Minibinder design against an Acidobacteriota acyl carrier protein

The binder covers a largely helical face of this acyl carrier protein, where exposed hydrophobic side chains lie among mostly acidic neighbors and an arginine. All structures and binding effects here come from computation, not experiment.

Target sequence: MSESVSPEVLTRVLRTLAETQKLPFEQVTPEATFEQLNIDSLDGINILFALENEFDINIPDESARLVRNVRQLAEGVQKLINEKPAPAA

Starting binder, 90 residues: SREVVVREIRRIVEVFAERAERMPGLSEREREVLREMLLEHLLSEESLERYSREFEGLSEKERDKVILRGMAEPMLDFRRWLKEERRRQQ

Predicted complex (target, then binder):
């Protein structure tokens, strides 16, 4: 239930991907597969680094292996954000 | 044939290696490791048997897509190696 992606995270993932790949933002939809966007494995590595920088997270290989489209990528990012250590209260 | 599969894999990996030269942040050594990891995975006996079956009846463009999809796993392995290598340099 709490695994759903917030609109903010989804938008930032879409924007980061479009900027990194120099794609028109309207072409990058949550349902787009990486193949449909002509994103190959080398491009994927660049995207993963860009997302780690944007959200200040570490994306494990295992999480990345399961991703087939942009929505799944954003869901993985949201999960990792939720798993970040909280500052000491 | 197996020889055709090997030739196509080597061609595609060389294209990727050339593209990696344009990738900011990868050193020459890191690009060499990338090439080696791609070839080790894609030219394994298991991979060659799979590609020999999958290539049957495929056009050259379809064969390229099959090879490119097969790169996903070793590329993620390379990313793991790269993060560890760069962590070691800190």
């Amino acid at each position: 239930m709490s695994e759903s992606v917030s609109p903010e995270v989804l938008t930032r993932v879409l924007r980061t991907l479009a900027e990194t790949q120099k794609l028109p933002f309207e072409q990058v939809t949550p349902e787009a597969t990486f193949e449909q966007l002509n994103i190959d494995s080398l491009d994927g590595i660049n995207i993963l680094f860009a997302l780690e920088n944007e959200f200040d997270i570490n994306i494990p290989d295992e999480s990345a292996r399961l991703v087939r489209n942009v929505r799944q990528l954003a869901e993985g990012v949201q999960k990792l954000i939720n798993e970040k250590p909280a500052p000491a209260a | 044939s197996r020889e055709v599969v090997v030739r196509e894999i080597r061609r595609i990996v060389e294209v990727f290696a050339e593209r990696a030269e344009r990738m900011p942040g990868l050193s020459e050594r890191e690009r060499e490791v990338l090439r080696e990891m791609l070839l080790e995975h894609l030219l394994s006996e298991e991979s060659l048997e799979r590609y020999s079956r999958e290539f049957e009846g495929l056009s050259e463009k379809e064969r390229d897509k099959v090879i490119l999809r097969g790169m996903a796993e070793p590329m993620l392995d390379f990313r793991r190696w790269l993060k560890e290598e760069r962590r070691r340099q800190q």

Initially, the binder's helix 1 meets target Asp40, Leu42 and Asp43. Its helix 4 runs across target Ile45 and Phe49 to Glu52, Asp61 and Arg65. Each trial alters the working design, the best so far, and residues are the binder's unless marked as the target's.

Trial 1 combines Phe16→Asn, Arg19→His and Glu73→Asp. Predicted binding is about the same. Asn16 only grazes target Leu42, His19 gives up the salt bridges to target Asp40 and Asp43, and Asp73 still pairs with target Arg65. The contacts do not explain why these losses cost so little. The starting design stays.

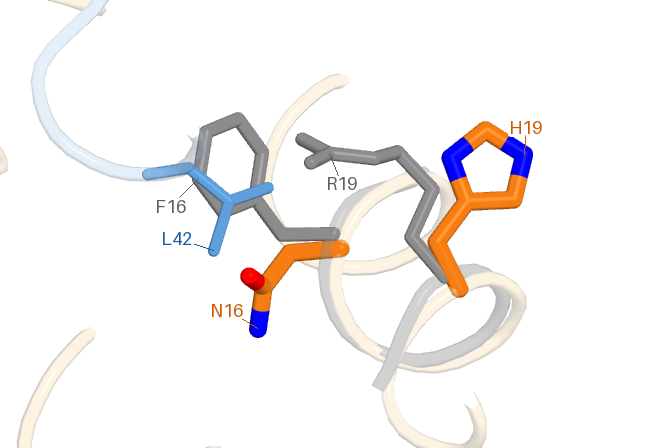
Arg19→His and Phe16→Asn near target Leu42, with old side chains gray, new ones orange and target residues blue. The close-ups each come from a single predicted structure, whose polar contacts are dashed; the text counts only contacts that most of the models share.

Trial 2 makes Met71→Ile, Arg79→Phe and Arg80→Tyr, and predicted binding is much weaker. No reliable bound structure emerges. Both arginines paired with target Asp61, and Arg79 also with target Glu52, so the likely problem is that aromatic rings cannot balance these charges.

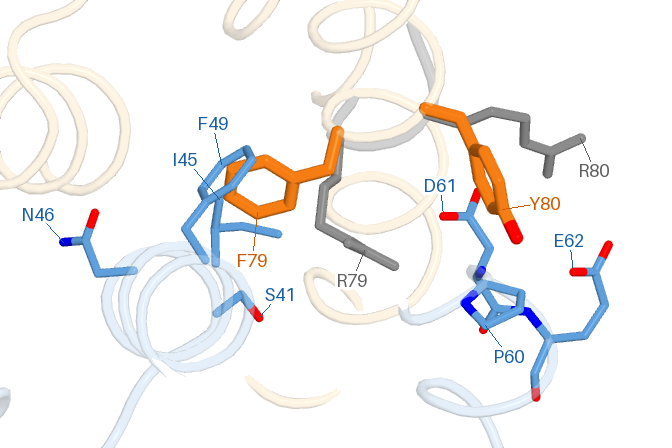
Arg79→Phe and Arg80→Tyr overlaid on the earlier pose, near target Ile45, Phe49 and Asp61.

In trial 3, Leu68→Tyr, Ala72→Thr and Asp77→Glu are computed to be unfavorable. The binder's placement becomes uncertain. Leu68 and Ala72 only brushed target Ser41, and larger side chains may crowd it, though lengthening Asp77 could also disturb its salt bridge to target Arg65.

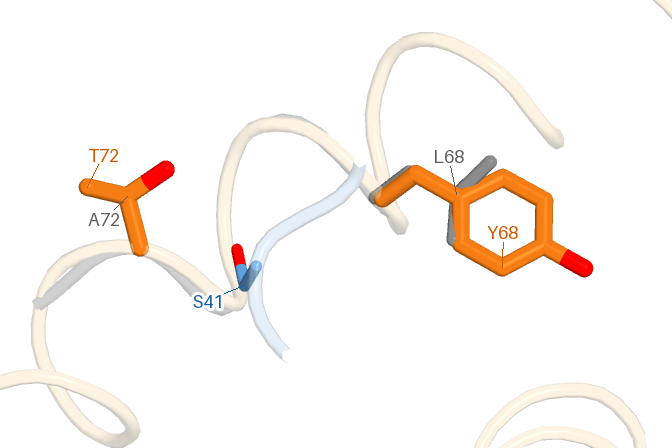
Ala72→Thr and Leu68→Tyr overlaid on the earlier pose beside target Ser41.

Trial 4 brings Arg2→Glu, Leu68→Asp, Met75→Leu and Arg80→Ala. Predicted affinity is higher. Asp68, in helix 4, hydrogen-bonds to the side chain and backbone of target Ser41, which may outweigh its closeness to the like-charged target Asp40. Leu75 keeps methionine's contacts with target Ser41, Leu42 and Ile45. Ala80 surrenders the salt bridge to target Asp61, and Glu2 lies off the interface. No mutation can be credited alone, and all four enter the working design.

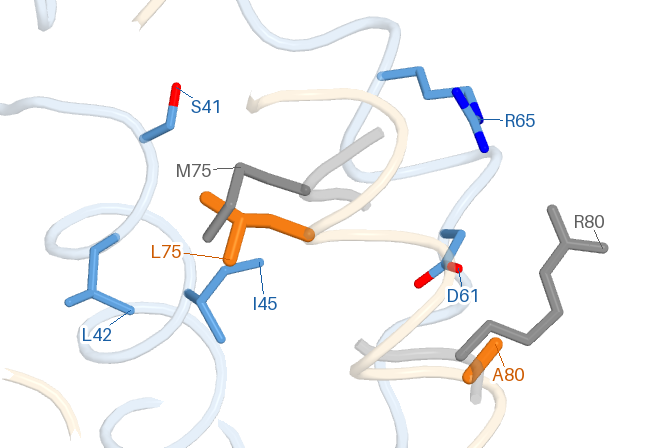
Met75→Leu and Arg80→Ala with target Ser41, Leu42, Ile45, Asp61 and Arg65.

With Phe16→Glu, Leu76→Asn and Lys83→Thr in trial 5, predicted affinity is far lower. Glu16 trades packing on target Leu42 for probable repulsion from target Asp40. Asn76 loses leucine's contacts with target Ile45 and Arg65, while Thr83 cannot reach lysine's partners, target Glu52, Asn58 and Ile59. The set is dropped.

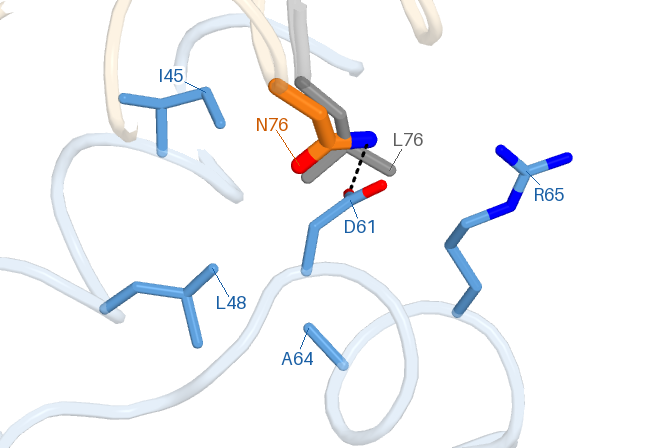
Leu76→Asn among target Ile45, Asp61 and Arg65.

Trial 6 pairs Asp68→Lys with Ala80→Glu, which is computed to be strongly unfavorable. The model finds no dependable arrangement. Lysine might seem to suit target Asp40, but cannot accept hydrogen bonds from target Ser41 as aspartate can. Glu80 also brings negative charge toward target Asp61.

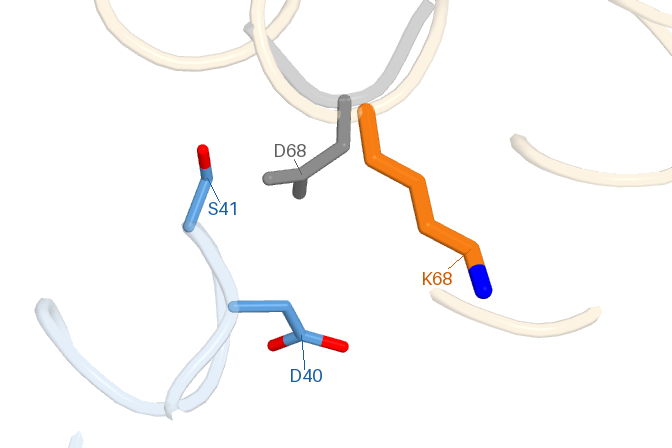
Asp68→Lys overlaid on the earlier pose beside target Asp40 and Ser41.

Trial 7 introduces Met23→Val, Leu76→Tyr and Lys83→His, and predicted binding is weaker. In the loop after helix 1, the shorter Val23 loses target Leu42. Tyr76 no longer meets target Ile45, and His83 holds target Glu52 by a hydrogen bond instead of a salt bridge. Poorer hydrophobic cover and weaker charge pairing may both contribute.

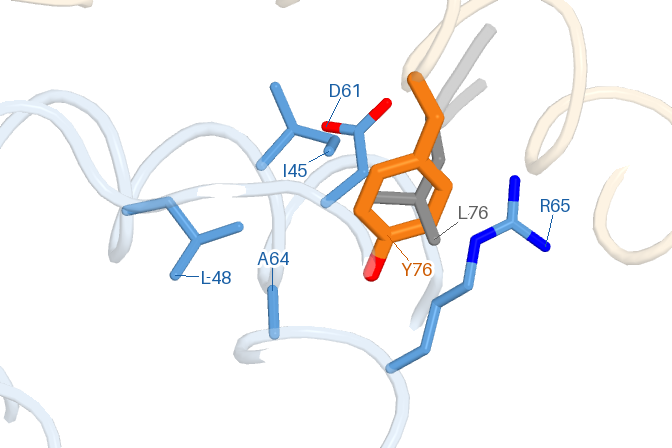
Leu76→Tyr among target Ile45, Asp61 and Arg65.

Asp68→Asn and Leu76→Pro, in trial 8, make predicted binding far weaker. The complex cannot be modelled with confidence. Proline lacks a backbone NH and probably distorts helix 4 where leucine rested on target Ile45, obscuring any effect of neutralizing Asp68.

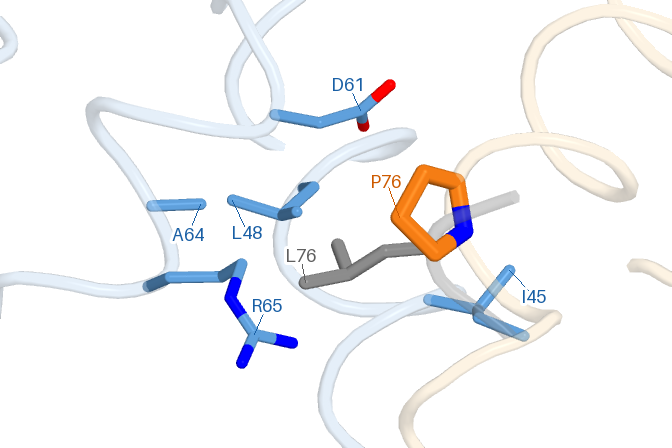
Leu76→Pro near target Ile45, Asp61 and Arg65.

Trial 9 tests Ala20→Ser and Asp68→Glu. Predicted affinity is lower. Glu68 remains near target Asp40 but loses the hydrogen bonds to target Ser41, suggesting that aspartate's shorter reach matters. Ser20 loses a faint contact with target Leu42, and Arg22 displaces Arg19 as the partner of target Asp40.

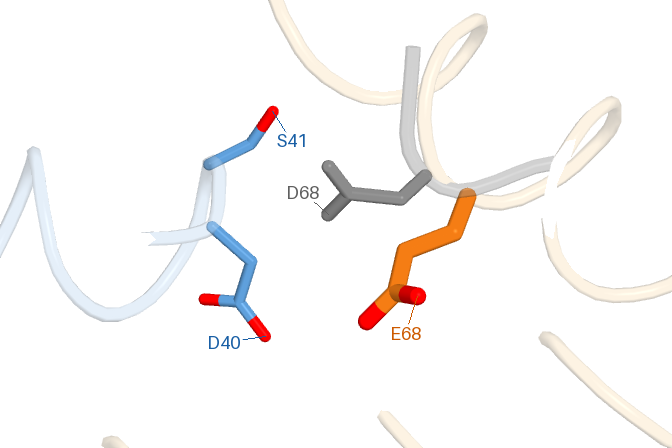
Asp68→Glu beside target Asp40 and Ser41.

For trial 10, the mutations are Arg19→Phe, Asp68→Asn and Leu76→Ile, and predicted affinity falls sharply. The binding geometry is unresolved. Phe19 cannot form arginine's salt bridges, Asn68 may alter the bonding to target Ser41, and the β-branched Ile76 suits a helix less well than leucine.

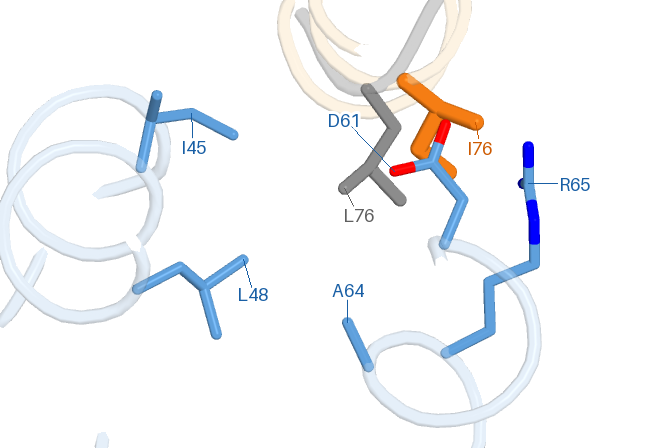
Leu76→Ile overlaid on the earlier pose near target Ile45, Asp61 and Arg65.

Trial 11 applies Asp68→Glu, Arg79→Ile and Lys83→Pro. The combination is computed to be very unfavorable, with no trustworthy structure. It removes both positive partners of target Glu52, along with their hydrogen bonds to the backbone of target Ile59, and proline may also bend the helix.

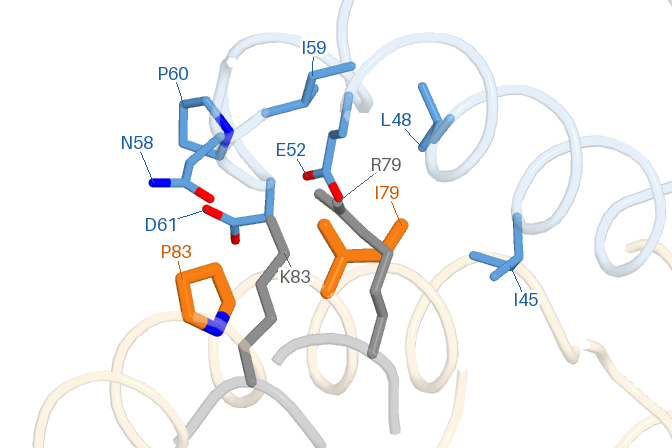
Arg79→Ile and Lys83→Pro near target Glu52, Asn58, Ile59 and Asp61.

In trial 12, Arg19→Gln, Met23→Trp, Glu73→Phe and Leu76→Thr give much weaker predicted binding. Where the binder sits is unclear. Tryptophan may be too bulky for methionine's place against target Leu42, Asn46 and Phe49. Gln19 also lacks arginine's charge, and Thr76 offers less hydrophobic surface.

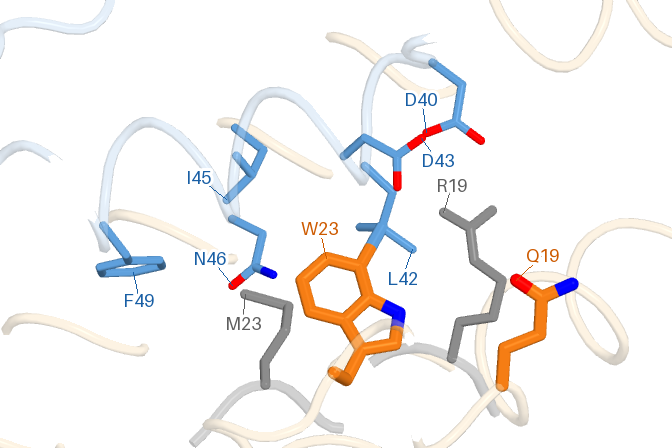
Met23→Trp and Arg19→Gln near target Asp40, Leu42, Asp43, Asn46 and Phe49.

Trial 13 joins Leu75→Pro and Ala80→Glu. Predicted affinity is much lower, and no convincing complex forms in the model. Proline probably disrupts the helical turn covering target Leu42 and Ile45, while Glu80 may repel target Asp61.

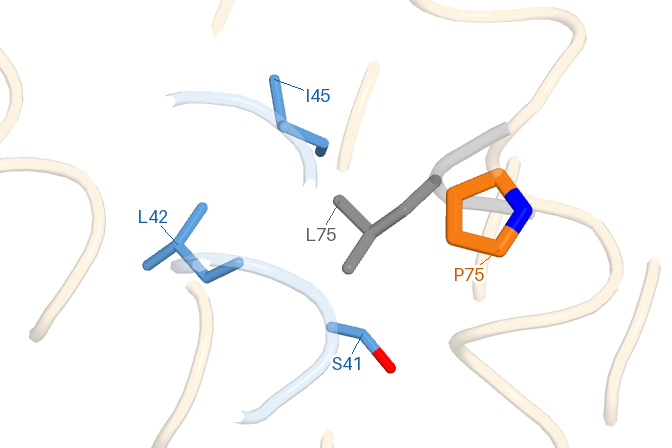
Leu75→Pro near target Ser41, Leu42 and Ile45.

Trial 14 makes Val13→Ile, Asp68→Leu, Arg69→Ser and Lys83→Arg, and predicted binding weakens greatly. The bound structure is in doubt. Leucine's side chain cannot hydrogen-bond to target Ser41, and Arg83, though still positive, may fit lysine's site poorly. Val13 and Arg69 had no lasting target contacts.

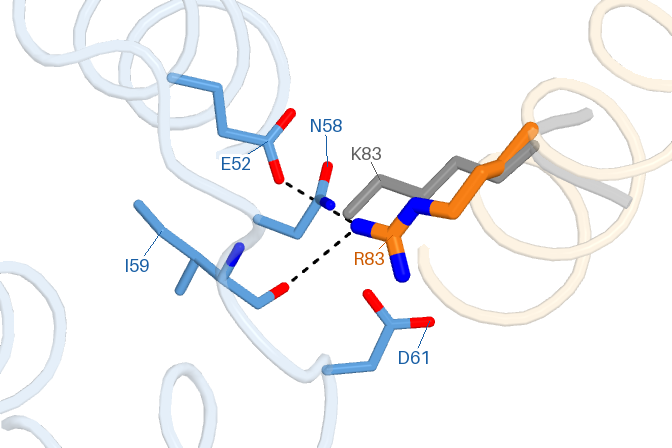
Lys83→Arg near target Glu52, Asn58, Ile59 and Asp61.

Ala72→Leu and Leu75→Lys, in trial 15, are computed to be highly unfavorable. The model cannot place the binder reliably. Lys75 would put a charge against the hydrophobic target Leu42 and Ile45, and Leu72 may crowd target Ser41. The working design is still that of trial 4.

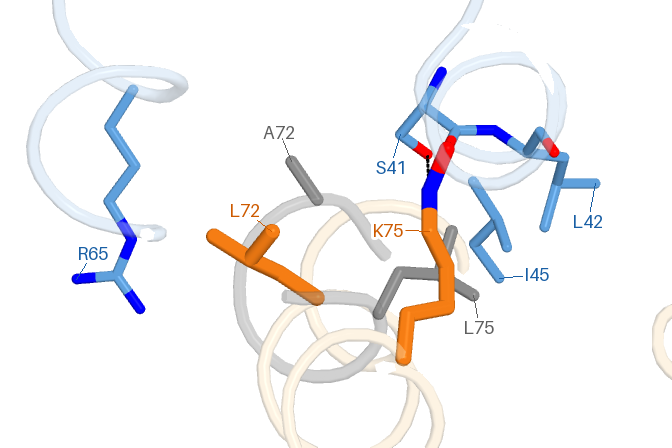
Leu75→Lys and Ala72→Leu near target Ser41, Leu42, Ile45 and Arg65.

Trial 16 combines Phe78→Trp and Leu82→Val in helix 4. Predicted binding is stronger. Phe78 had no consistent target contact, whereas the larger tryptophan ring reaches target Ile45 and Phe49. Val82 rests against target Phe49, which leucine only skimmed. Fuller cover of this hydrophobic patch plausibly explains the gain, and both mutations are kept.

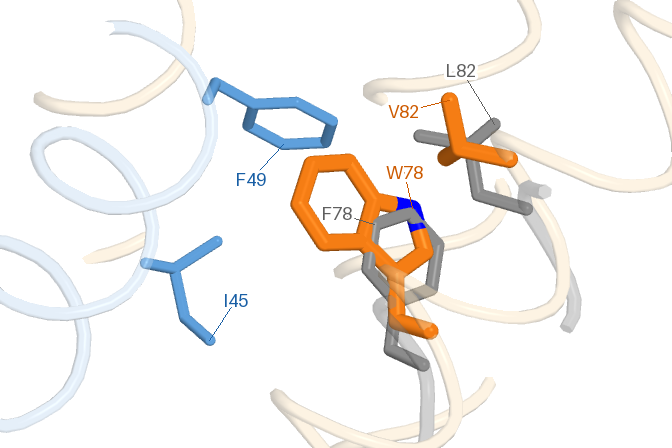
Phe78→Trp and Leu82→Val with target Ile45 and Phe49.

With Val15→Glu, Phe16→Tyr and Leu34→Met in trial 17, predicted affinity is higher. Tyr16 keeps its ring on target Leu42 and adds a hydrogen bond to target Asp40, suiting this boundary between nonpolar and acidic surface. Met34, in helix 2, lightly touches target Leu42, and Glu15 makes no persistent contact. Their separate effects are unknown, and all three are kept.

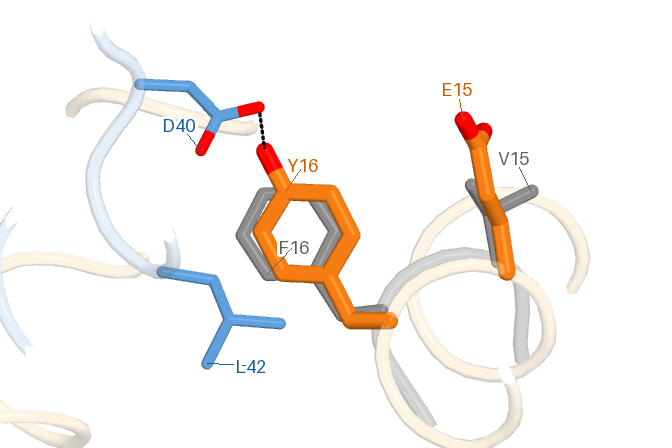
Phe16→Tyr and Val15→Glu near target Asp40 and Leu42.

The best design carries the mutations of trials 4, 16 and 17. Its interface is modelled with confidence, and its predicted binding is much stronger than at the start.

Final sequence: SEEVVVREIRRIVEEYAERAERMPGLSEREREVMREMLLEHLLSEESLERYSREFEGLSEKERDKVIDRGMAEPLLDWRAWVKEERRRQQ

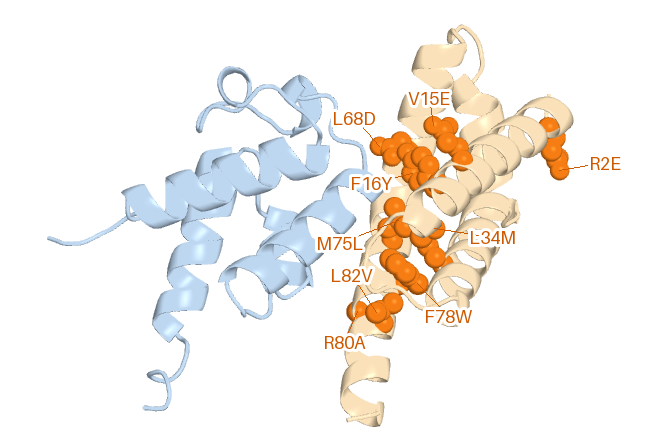
The final complex, with the target pale blue, the binder pale orange and side chains that differ from the start as orange spheres.

The predictions favor hydrophobic cover of target Leu42, Ile45 and Phe49, supplied by Met23, Leu75, Leu76 and Trp78 and held in place by an unbroken helix 4. Around that patch, they favor a short hydrogen-bond acceptor, Asp68, at target Ser41, and long positive side chains, Arg79 and Lys83, toward target Glu52 and the Ile59 backbone. Arg79 also pairs with target Asp61, and Asp77 with target Arg65. Tyr16 and Arg19 complement the edge at target Asp40, although trial 1 suggests this region tolerates some change.

Since mutations were always tried in groups, the cautions are inferences. The predictions argue against proline in helix 4, charge at position 75, acidic residues at 16 or 80, larger side chains at 72, and replacing Asp68, Leu76, Arg79 or Lys83, even with close chemical relatives where those were tried.